# A minibinder on the strands and loops of a DUF3846 domain

The binder covered a patch of strands and adjoining loops on a DUF3846 domain-containing protein from Pseudoduganella, where hydrophobic side chains lay among mostly acidic neighbors. All structures and outcomes here were computed, not measured, with each sequence change judged by how a prediction model rated the interface.

Target sequence: MNQPLPDERILTALRIEVDPIPEDARGTRFTMVDENGESLTAPVSLRAGELENLHDVLGKIATHASPAAGALPFGMPDEPRVILGFDDYVSPNFLLYCTFALPSGDGGYLPVTARALVPDAALARLVEALGQVRDAGQGMADWTVAG

Starting binder, 94 residues: MDEFIKNIKEKAKNMGNPRRFIQILRFIVRVFKRQLNNSEFKELLEEFIEIVKEVLKKKKDDGDDDDPDGDDDPDVKDLRDFLRYLKKLLKKAQ

Computed backbone of the complex, before any changes:
Amino acid sequence: MNQPLPDERILTALRIEVDPIPEDARGTRFTMVDENGESLTAPVSLRAGELENLHDVLGKIATHASPAAGALPFGMPDEPRVILGFDDYVSPNFLLYCTFALPSGDGGYLPVTARALVPDAALARLVEALGQVRDAGQGMADWTVAG
Amino acid sequence: MDEFIKNIKEKAKNMGNPRRFIQILRFIVRVFKRQLNNSEFKELLEEFIEIVKEVLKKKKDDGDDDDPDGDDDPDVKDLRDFLRYLKKLLKKAQ
């Protein structure tokens, strides 16, 4: 058998910057930072209600009101895709992942994924940061897994 | 940590996919190597070693029809390789 698959990147930080609501779609930039300090930014458009839904879904997971399962895709068909989701839940920690599917320049997509083992308190900080952006109608949720 | 280890033990009891289980634990080890102090990390490794040993023991006990050379089972090989990896990390943490 060949060697084991390469280890996946460790997500150490996530930044979600949300513009004021424009006429048709809310411009948003997701930035993920891995364990080597490398970052990637994916600009996407959020549809009405998507920020609020992200906050609601994460909030229910963070309070254990819903299982940590599923994924939330973002992006219009001709934009980069951002997927924020849960791999698994091993209480009191969540396995969260972030995938950017970026255009490769030859018609395909190049997915980049980072994952985090997220303690309950860390997920709560992300939920609080997203709540502040939701309440303000714009802004930046700037979150580190370690705090 | 005690609750976390308890919950991992429960996942190990109902493990249908040893490769996914190993993948999850390997990821957790990599994360905690960066976050825990040396004493806490050693404790994690010791707990994971014991969990993997129990999983291996259970697979051998359940394999009555298996070839006497159970090392050919890909799941057993993967678990043994992971156990070796954990033991190597524990030795380095001394």

At the start, the binder's helix 1 ran along the target's Asp88 to Asn93, while helix 2 covered the target's Ile10, Leu95 and Leu117 and reached its Asp7 and Glu35. Each step made substitutions in the current lead and was compared with it.

## Helix 2 and the residues around it

Step 1, Gln23→Arg, was predicted to boost binding and became the current lead. The glutamine in helix 2 had no steady partner, whereas arginine grazed the target's Leu5 and Glu8. A long, positive side chain may have suited this acidic edge.

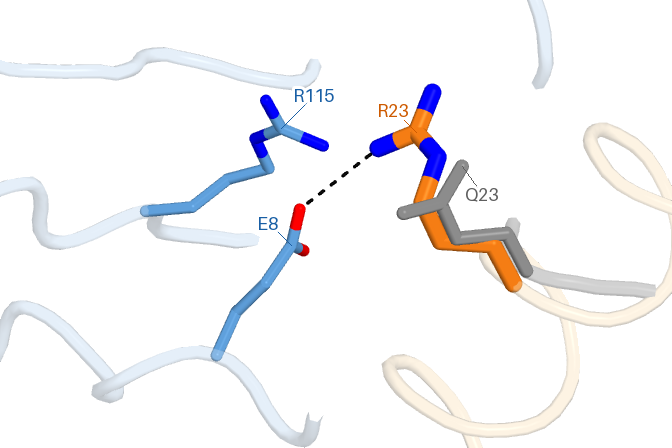
Gln23→Arg near the target's Glu8 and Arg115, with the old side chain gray, the new one orange and target residues blue. The close-ups each come from a single predicted structure, whose polar contacts are dashed; the text goes by what most predictions agree on, which may be fewer bonds.

With Val31→Leu in step 2, the modelled interaction got weaker. Both side chains packed against the target's Ile10 and Leu117, so the contacts did not explain the loss; the longer leucine perhaps fitted less comfortably.

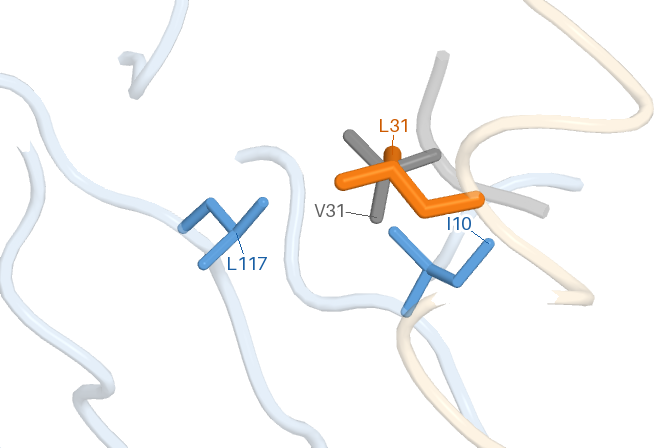
Val31→Leu beside the target's Ile10 and Leu117.

Step 3, Phe4→Ile/Arg34→Lys/Lys77→Arg, ranked worse. In helix 1, phenylalanine had rested on the target's Val90, which isoleucine only brushed. Lys34 lay against the target's Ile10, giving up arginine's hydrogen bond to the Glu35 backbone, and the binder's Phe32 left the target's Leu117. Position 77, in helix 4, stayed out of contact. Any of these losses could have mattered.

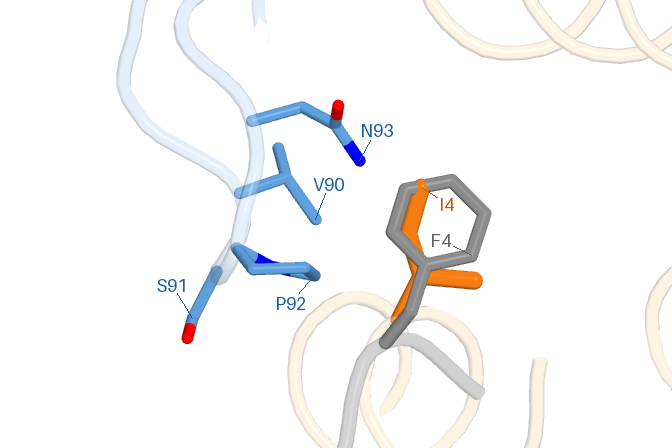
Phe4→Ile near the target's Val90, Ser91, Pro92 and Asn93.

Arg23→Lys/Val31→Ile, step 4, was predicted to diminish binding sharply. Lysine placed its charge near the target's Arg115, a possible repulsion. Isoleucine kept valine's partners and added the target's Ala116, but the binder's Phe27 lost that same residue, suggesting crowding.

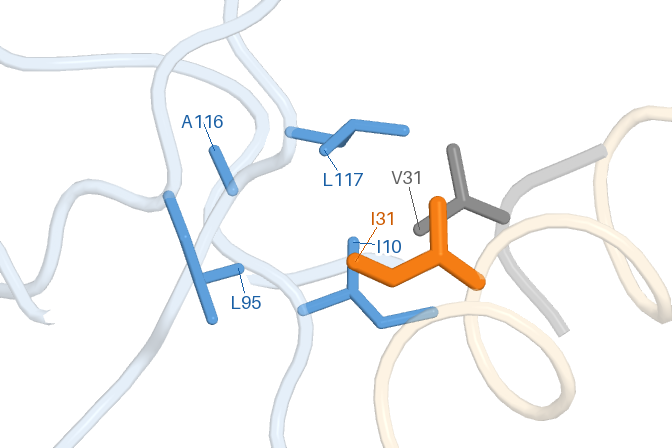
Val31→Ile among the target's Ile10, Leu95, Ala116 and Leu117.

In step 5, Arg19→Asn left the ranking essentially unchanged and was not kept. Neither side chain at this helix 2 position engaged the target steadily.

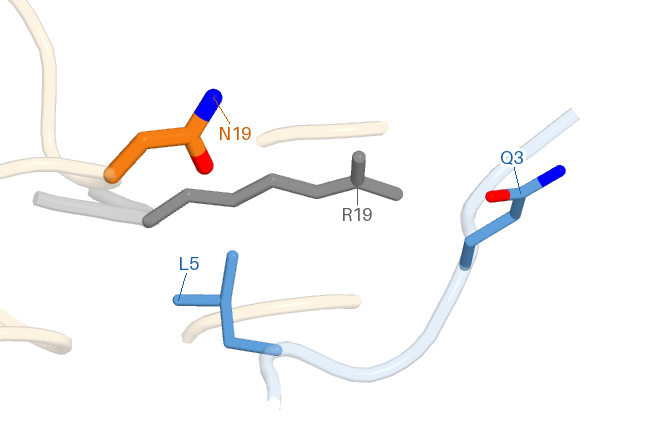
Arg19→Asn near the target's Gln3 and Leu5.

Step 6, Phe27→Ser, made the modelled interaction much weaker. The ring had spanned the target's Ile10, Leu95, Arg115 and Ala116; with serine, the binder could not be placed reliably. A small polar group presumably left this largely hydrophobic center unfilled.

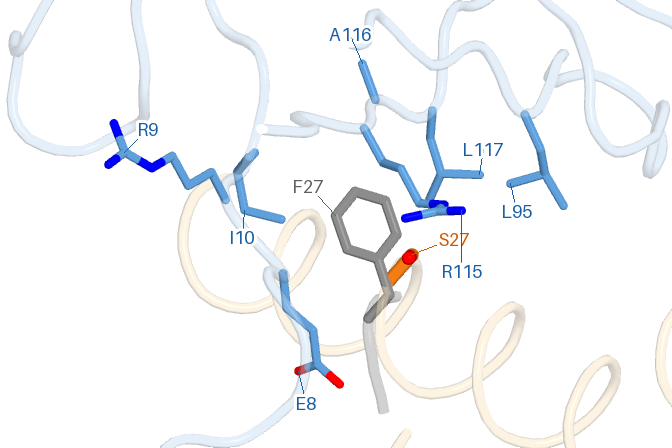
Phe27→Ser facing the target's Ile10, Leu95, Arg115 and Ala116.

Step 7, Arg19→Tyr/Asp78→Asn, ranked better, and both substitutions were carried forward. Neither position 19 nor position 78, in helix 4, had a steady target contact before or after, and the binder's Ile8 lost its packing on the target's Val90. The contacts left the gain unexplained.

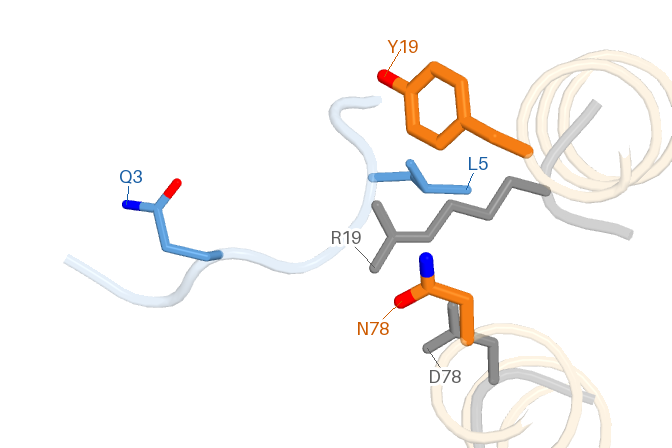
Arg19→Tyr/Asp78→Asn, with the target's Gln3 and Leu5.

## The start of helix 1 and the face of helix 2

Phe4→Gln/Arg26→Gln, step 8, ranked far worse. Phe4 had by then covered the target's Val90, Pro92, Asn93 and Leu117, while glutamine kept only Pro92. The binder's Glu3 also lost its hydrogen bond to the target's Ser91. Unlike the unengaged arginine, Gln26 bonded to the target's Gln3 and Leu5 backbone, but these additions apparently could not offset the losses along helix 1.

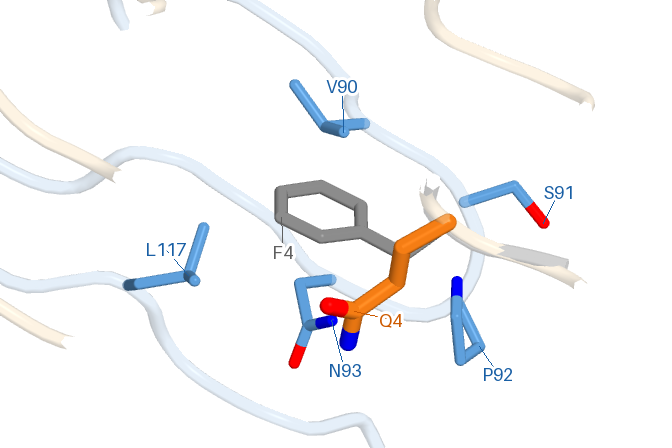
Phe4→Gln beside the target's Val90, Pro92, Asn93 and Leu117.

Predicted binding diminished greatly with Arg26→Trp/Arg34→Tyr in step 9. Arg34 had leaned on the target's Glu35 and Arg26 had lacked a steady partner; afterwards, no dependable complex emerged. Trading positive charges for bulky rings may have been a poor match for the acidic loops.

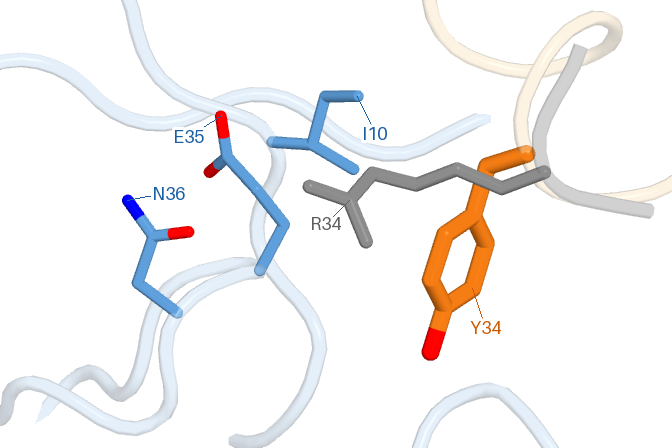
Arg34→Tyr near the target's Ile10, Glu35 and Asn36.

Step 10, Tyr19→Ile/Arg26→Leu/Val31→Leu, also ranked far worse, with the binder's position left uncertain. Of the replaced residues, only Val31 had held steady contacts, on the target's Ile10 and Leu117. Leucine there had already been unfavorable alone, though the other substitutions may have deepened the drop.

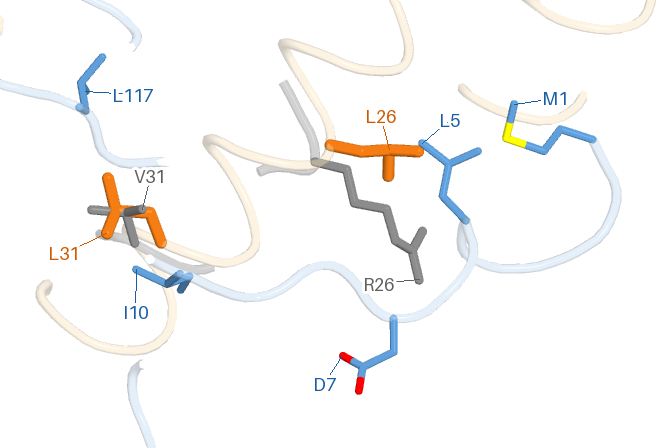
Val31→Leu and Arg26→Leu near the target's Leu5, Asp7, Ile10 and Leu117.

For Glu3→Ser/Tyr19→Phe/Ile28→Gln in step 11, the modelled interaction got far weaker, and no trustworthy arrangement was found. Glu3 had bonded to the target's Ser91 and Ile28 had packed on its Leu117, while Tyr19 had no steady partner. Shortening the first or making the second polar were both plausible causes.

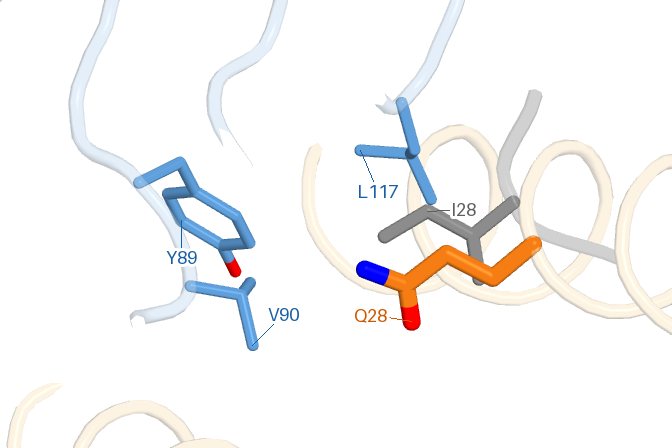
Ile28→Gln near the target's Tyr89, Val90 and Leu117.

## Along the target's Asp88 to Asn93 and the flanking rim

Step 12, Ile8→Val, was predicted to diminish binding. Isoleucine had just reached the target's Val90, and the shorter valine did not. The binder's Lys11, Arg20 and Ile24 gained packing on the target's Tyr89, but its Phe4 left Pro92 and Asn93 and its Glu3 left Ser91. One methyl group thus seemed to influence how helix 1 sat.

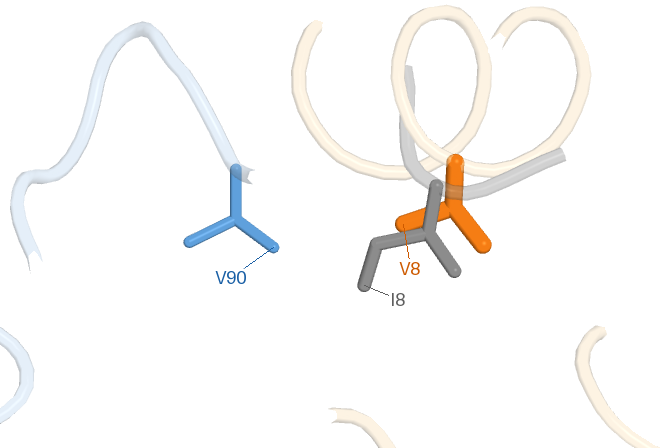
Ile8→Val opposite the target's Val90.

Phe4→Arg/Asn7→Gln/Lys11→His, step 13, ranked much worse. Arginine merely skimmed the target's Pro92, in place of phenylalanine's broad packing. Gln7 touched the target's Ser91 without asparagine's hydrogen bond to its backbone, and His11 reduced a salt bridge with the target's Asp88 to a hydrogen bond. The binder's Glu3 lost its bond too, so no single cause stood out.

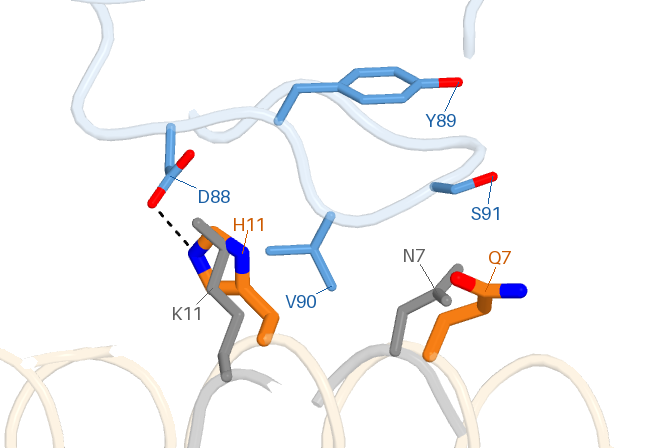
Lys11→His and Asn7→Gln along the target's Asp88, Tyr89, Val90 and Ser91.

In step 14, Phe4→Tyr/Ile22→Val/Arg34→Asn weakened the modelled interaction considerably. Tyrosine kept most of phenylalanine's partners, exchanging the target's Leu117 for Ser91, while the binder's Glu3 lost its bond to that serine. The short, neutral Asn34 no longer reached the target's Glu35, and position 22 remained out of contact. Either end of the interface could have been responsible.

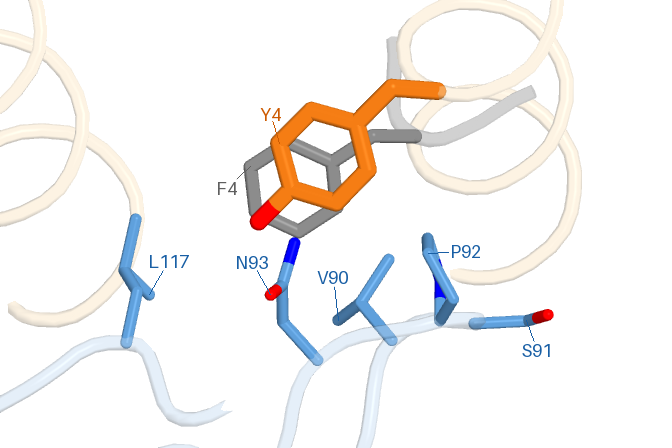
Phe4→Tyr over the target's Val90, Ser91, Pro92, Asn93 and Leu117.

Step 15, Asn7→Leu/Arg30→Pro, was predicted to diminish binding severely, leaving no credible placement. Asn7 had bonded to the target's Ser91 backbone, and Arg30 to its Glu8 backbone while forming a salt bridge with Glu35. Neither new side chain could make such bonds, and proline probably distorted helix 2.

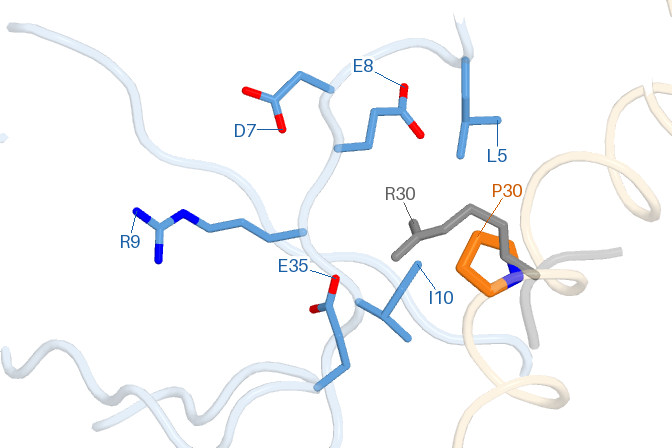
Arg30→Pro near the target's Asp7, Glu8, Ile10 and Glu35.

Asn7→Ser/Tyr19→Arg, step 16, ranked worse. Serine preserved the hydrogen bond to the target's Ser91 backbone, the binder's Ile8 regained packing on Val90, and position 19 had no steady partner either way. The contacts offered no explanation, although the step did undo part of step 7.

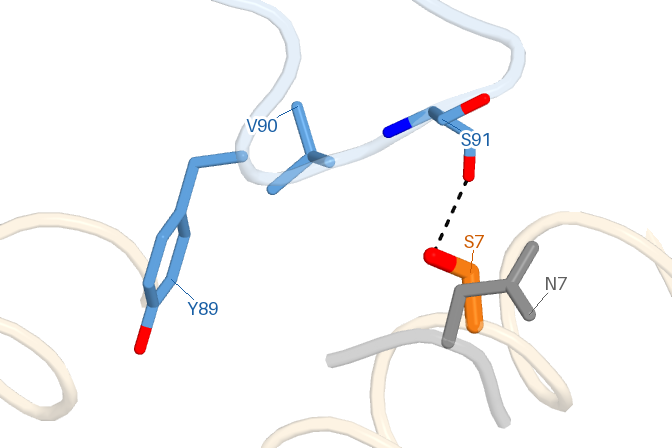
Asn7→Ser beside the target's Tyr89, Val90 and Ser91.

With Phe4→Leu/Asn7→Ser/Ile24→Asn in step 17, the modelled interaction got stronger, and this design became the current lead. Leucine kept only the target's Val90, but Ser7 packed on Val90 and Ser91 while retaining the backbone bond. The binder's Ile8 also settled on Val90, and its Lys11 bonded to the target's Tyr89 backbone. In helix 2, Asn24 kept isoleucine's contact with the target's Leu95 and added a hydrogen bond to Arg115. Smaller side chains may have let helix 1 sit closer, but no substitution could be credited alone.

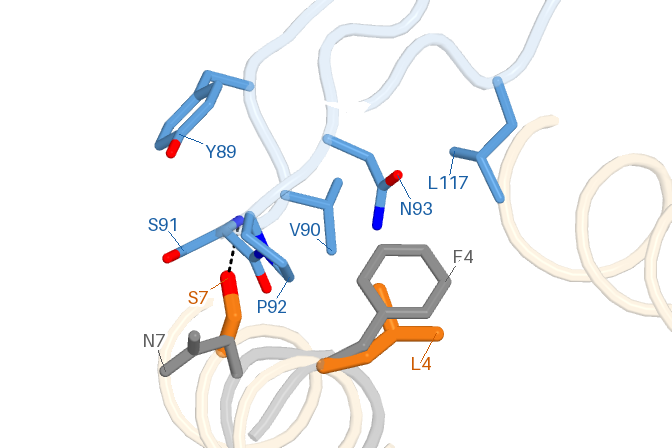
Phe4→Leu and Asn7→Ser near the target's Tyr89, Val90, Ser91 and Pro92.

## The binder's loop and helix 4

Step 18, Gly16→Lys/Pro74→Gln, left predicted binding about level and was not adopted. Neither the loop position 16 nor position 74 in helix 4 touched the target steadily, before or after.

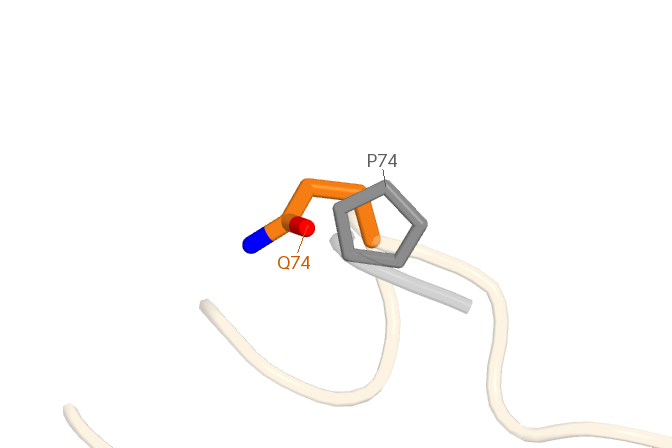
Pro74→Gln, with no target residue close enough to be drawn.

## The whole interface

The best design came from step 17. It carried Phe4→Leu/Asn7→Ser/Arg19→Tyr/Gln23→Arg/Ile24→Asn/Asp78→Asn and ranked far better than the start, with a confidently predicted interface. In this complex, the binder's Tyr19 packed on the target's Leu5, and its Arg23 formed salt bridges with the target's Glu8 and Asp87 despite lying near Arg115.

Final binder: MDELIKSIKEKAKNMGNPYRFIRNLRFIVRVFKRQLNNSEFKELLEEFIEIVKEVLKKKKDDGDDDDPDGDDDPDVKNLRDFLRYLKKLLKKAQ

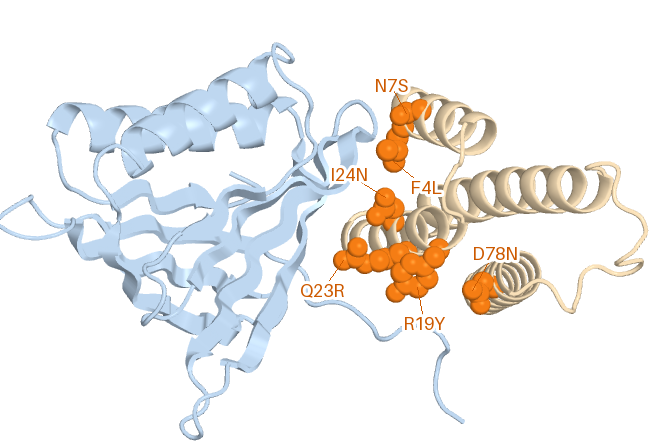
The final complex, with the target pale blue, the binder pale orange and side chains that differ from the start as orange spheres.

The predictions favored a hydrophobic center on the binder's helix 2: a large ring at 27 over the target's Ile10 and Leu95, a compact valine at 31, and Ile28 and Phe32 on the target's Leu117. Around it, they favored arginines at 23, 26, 30 and 34 facing the target's acidic residues, and accommodated Asn24 beside its Arg115. On helix 1, the preferred combination gathered Leu4, Ser7 and Ile8 around the target's Val90, with the binder's Glu3 and Ser7 bonding to Ser91 and its Lys11 pairing with Asp88.

The clearest things to avoid, each tested alone, were serine at the binder's position 27, leucine at 31 and valine at 8. Strongly polar residues at 4 or 28, proline at 30 and replacements for Arg26 or Arg34 also appeared only in designs that ranked worse, though always alongside other substitutions.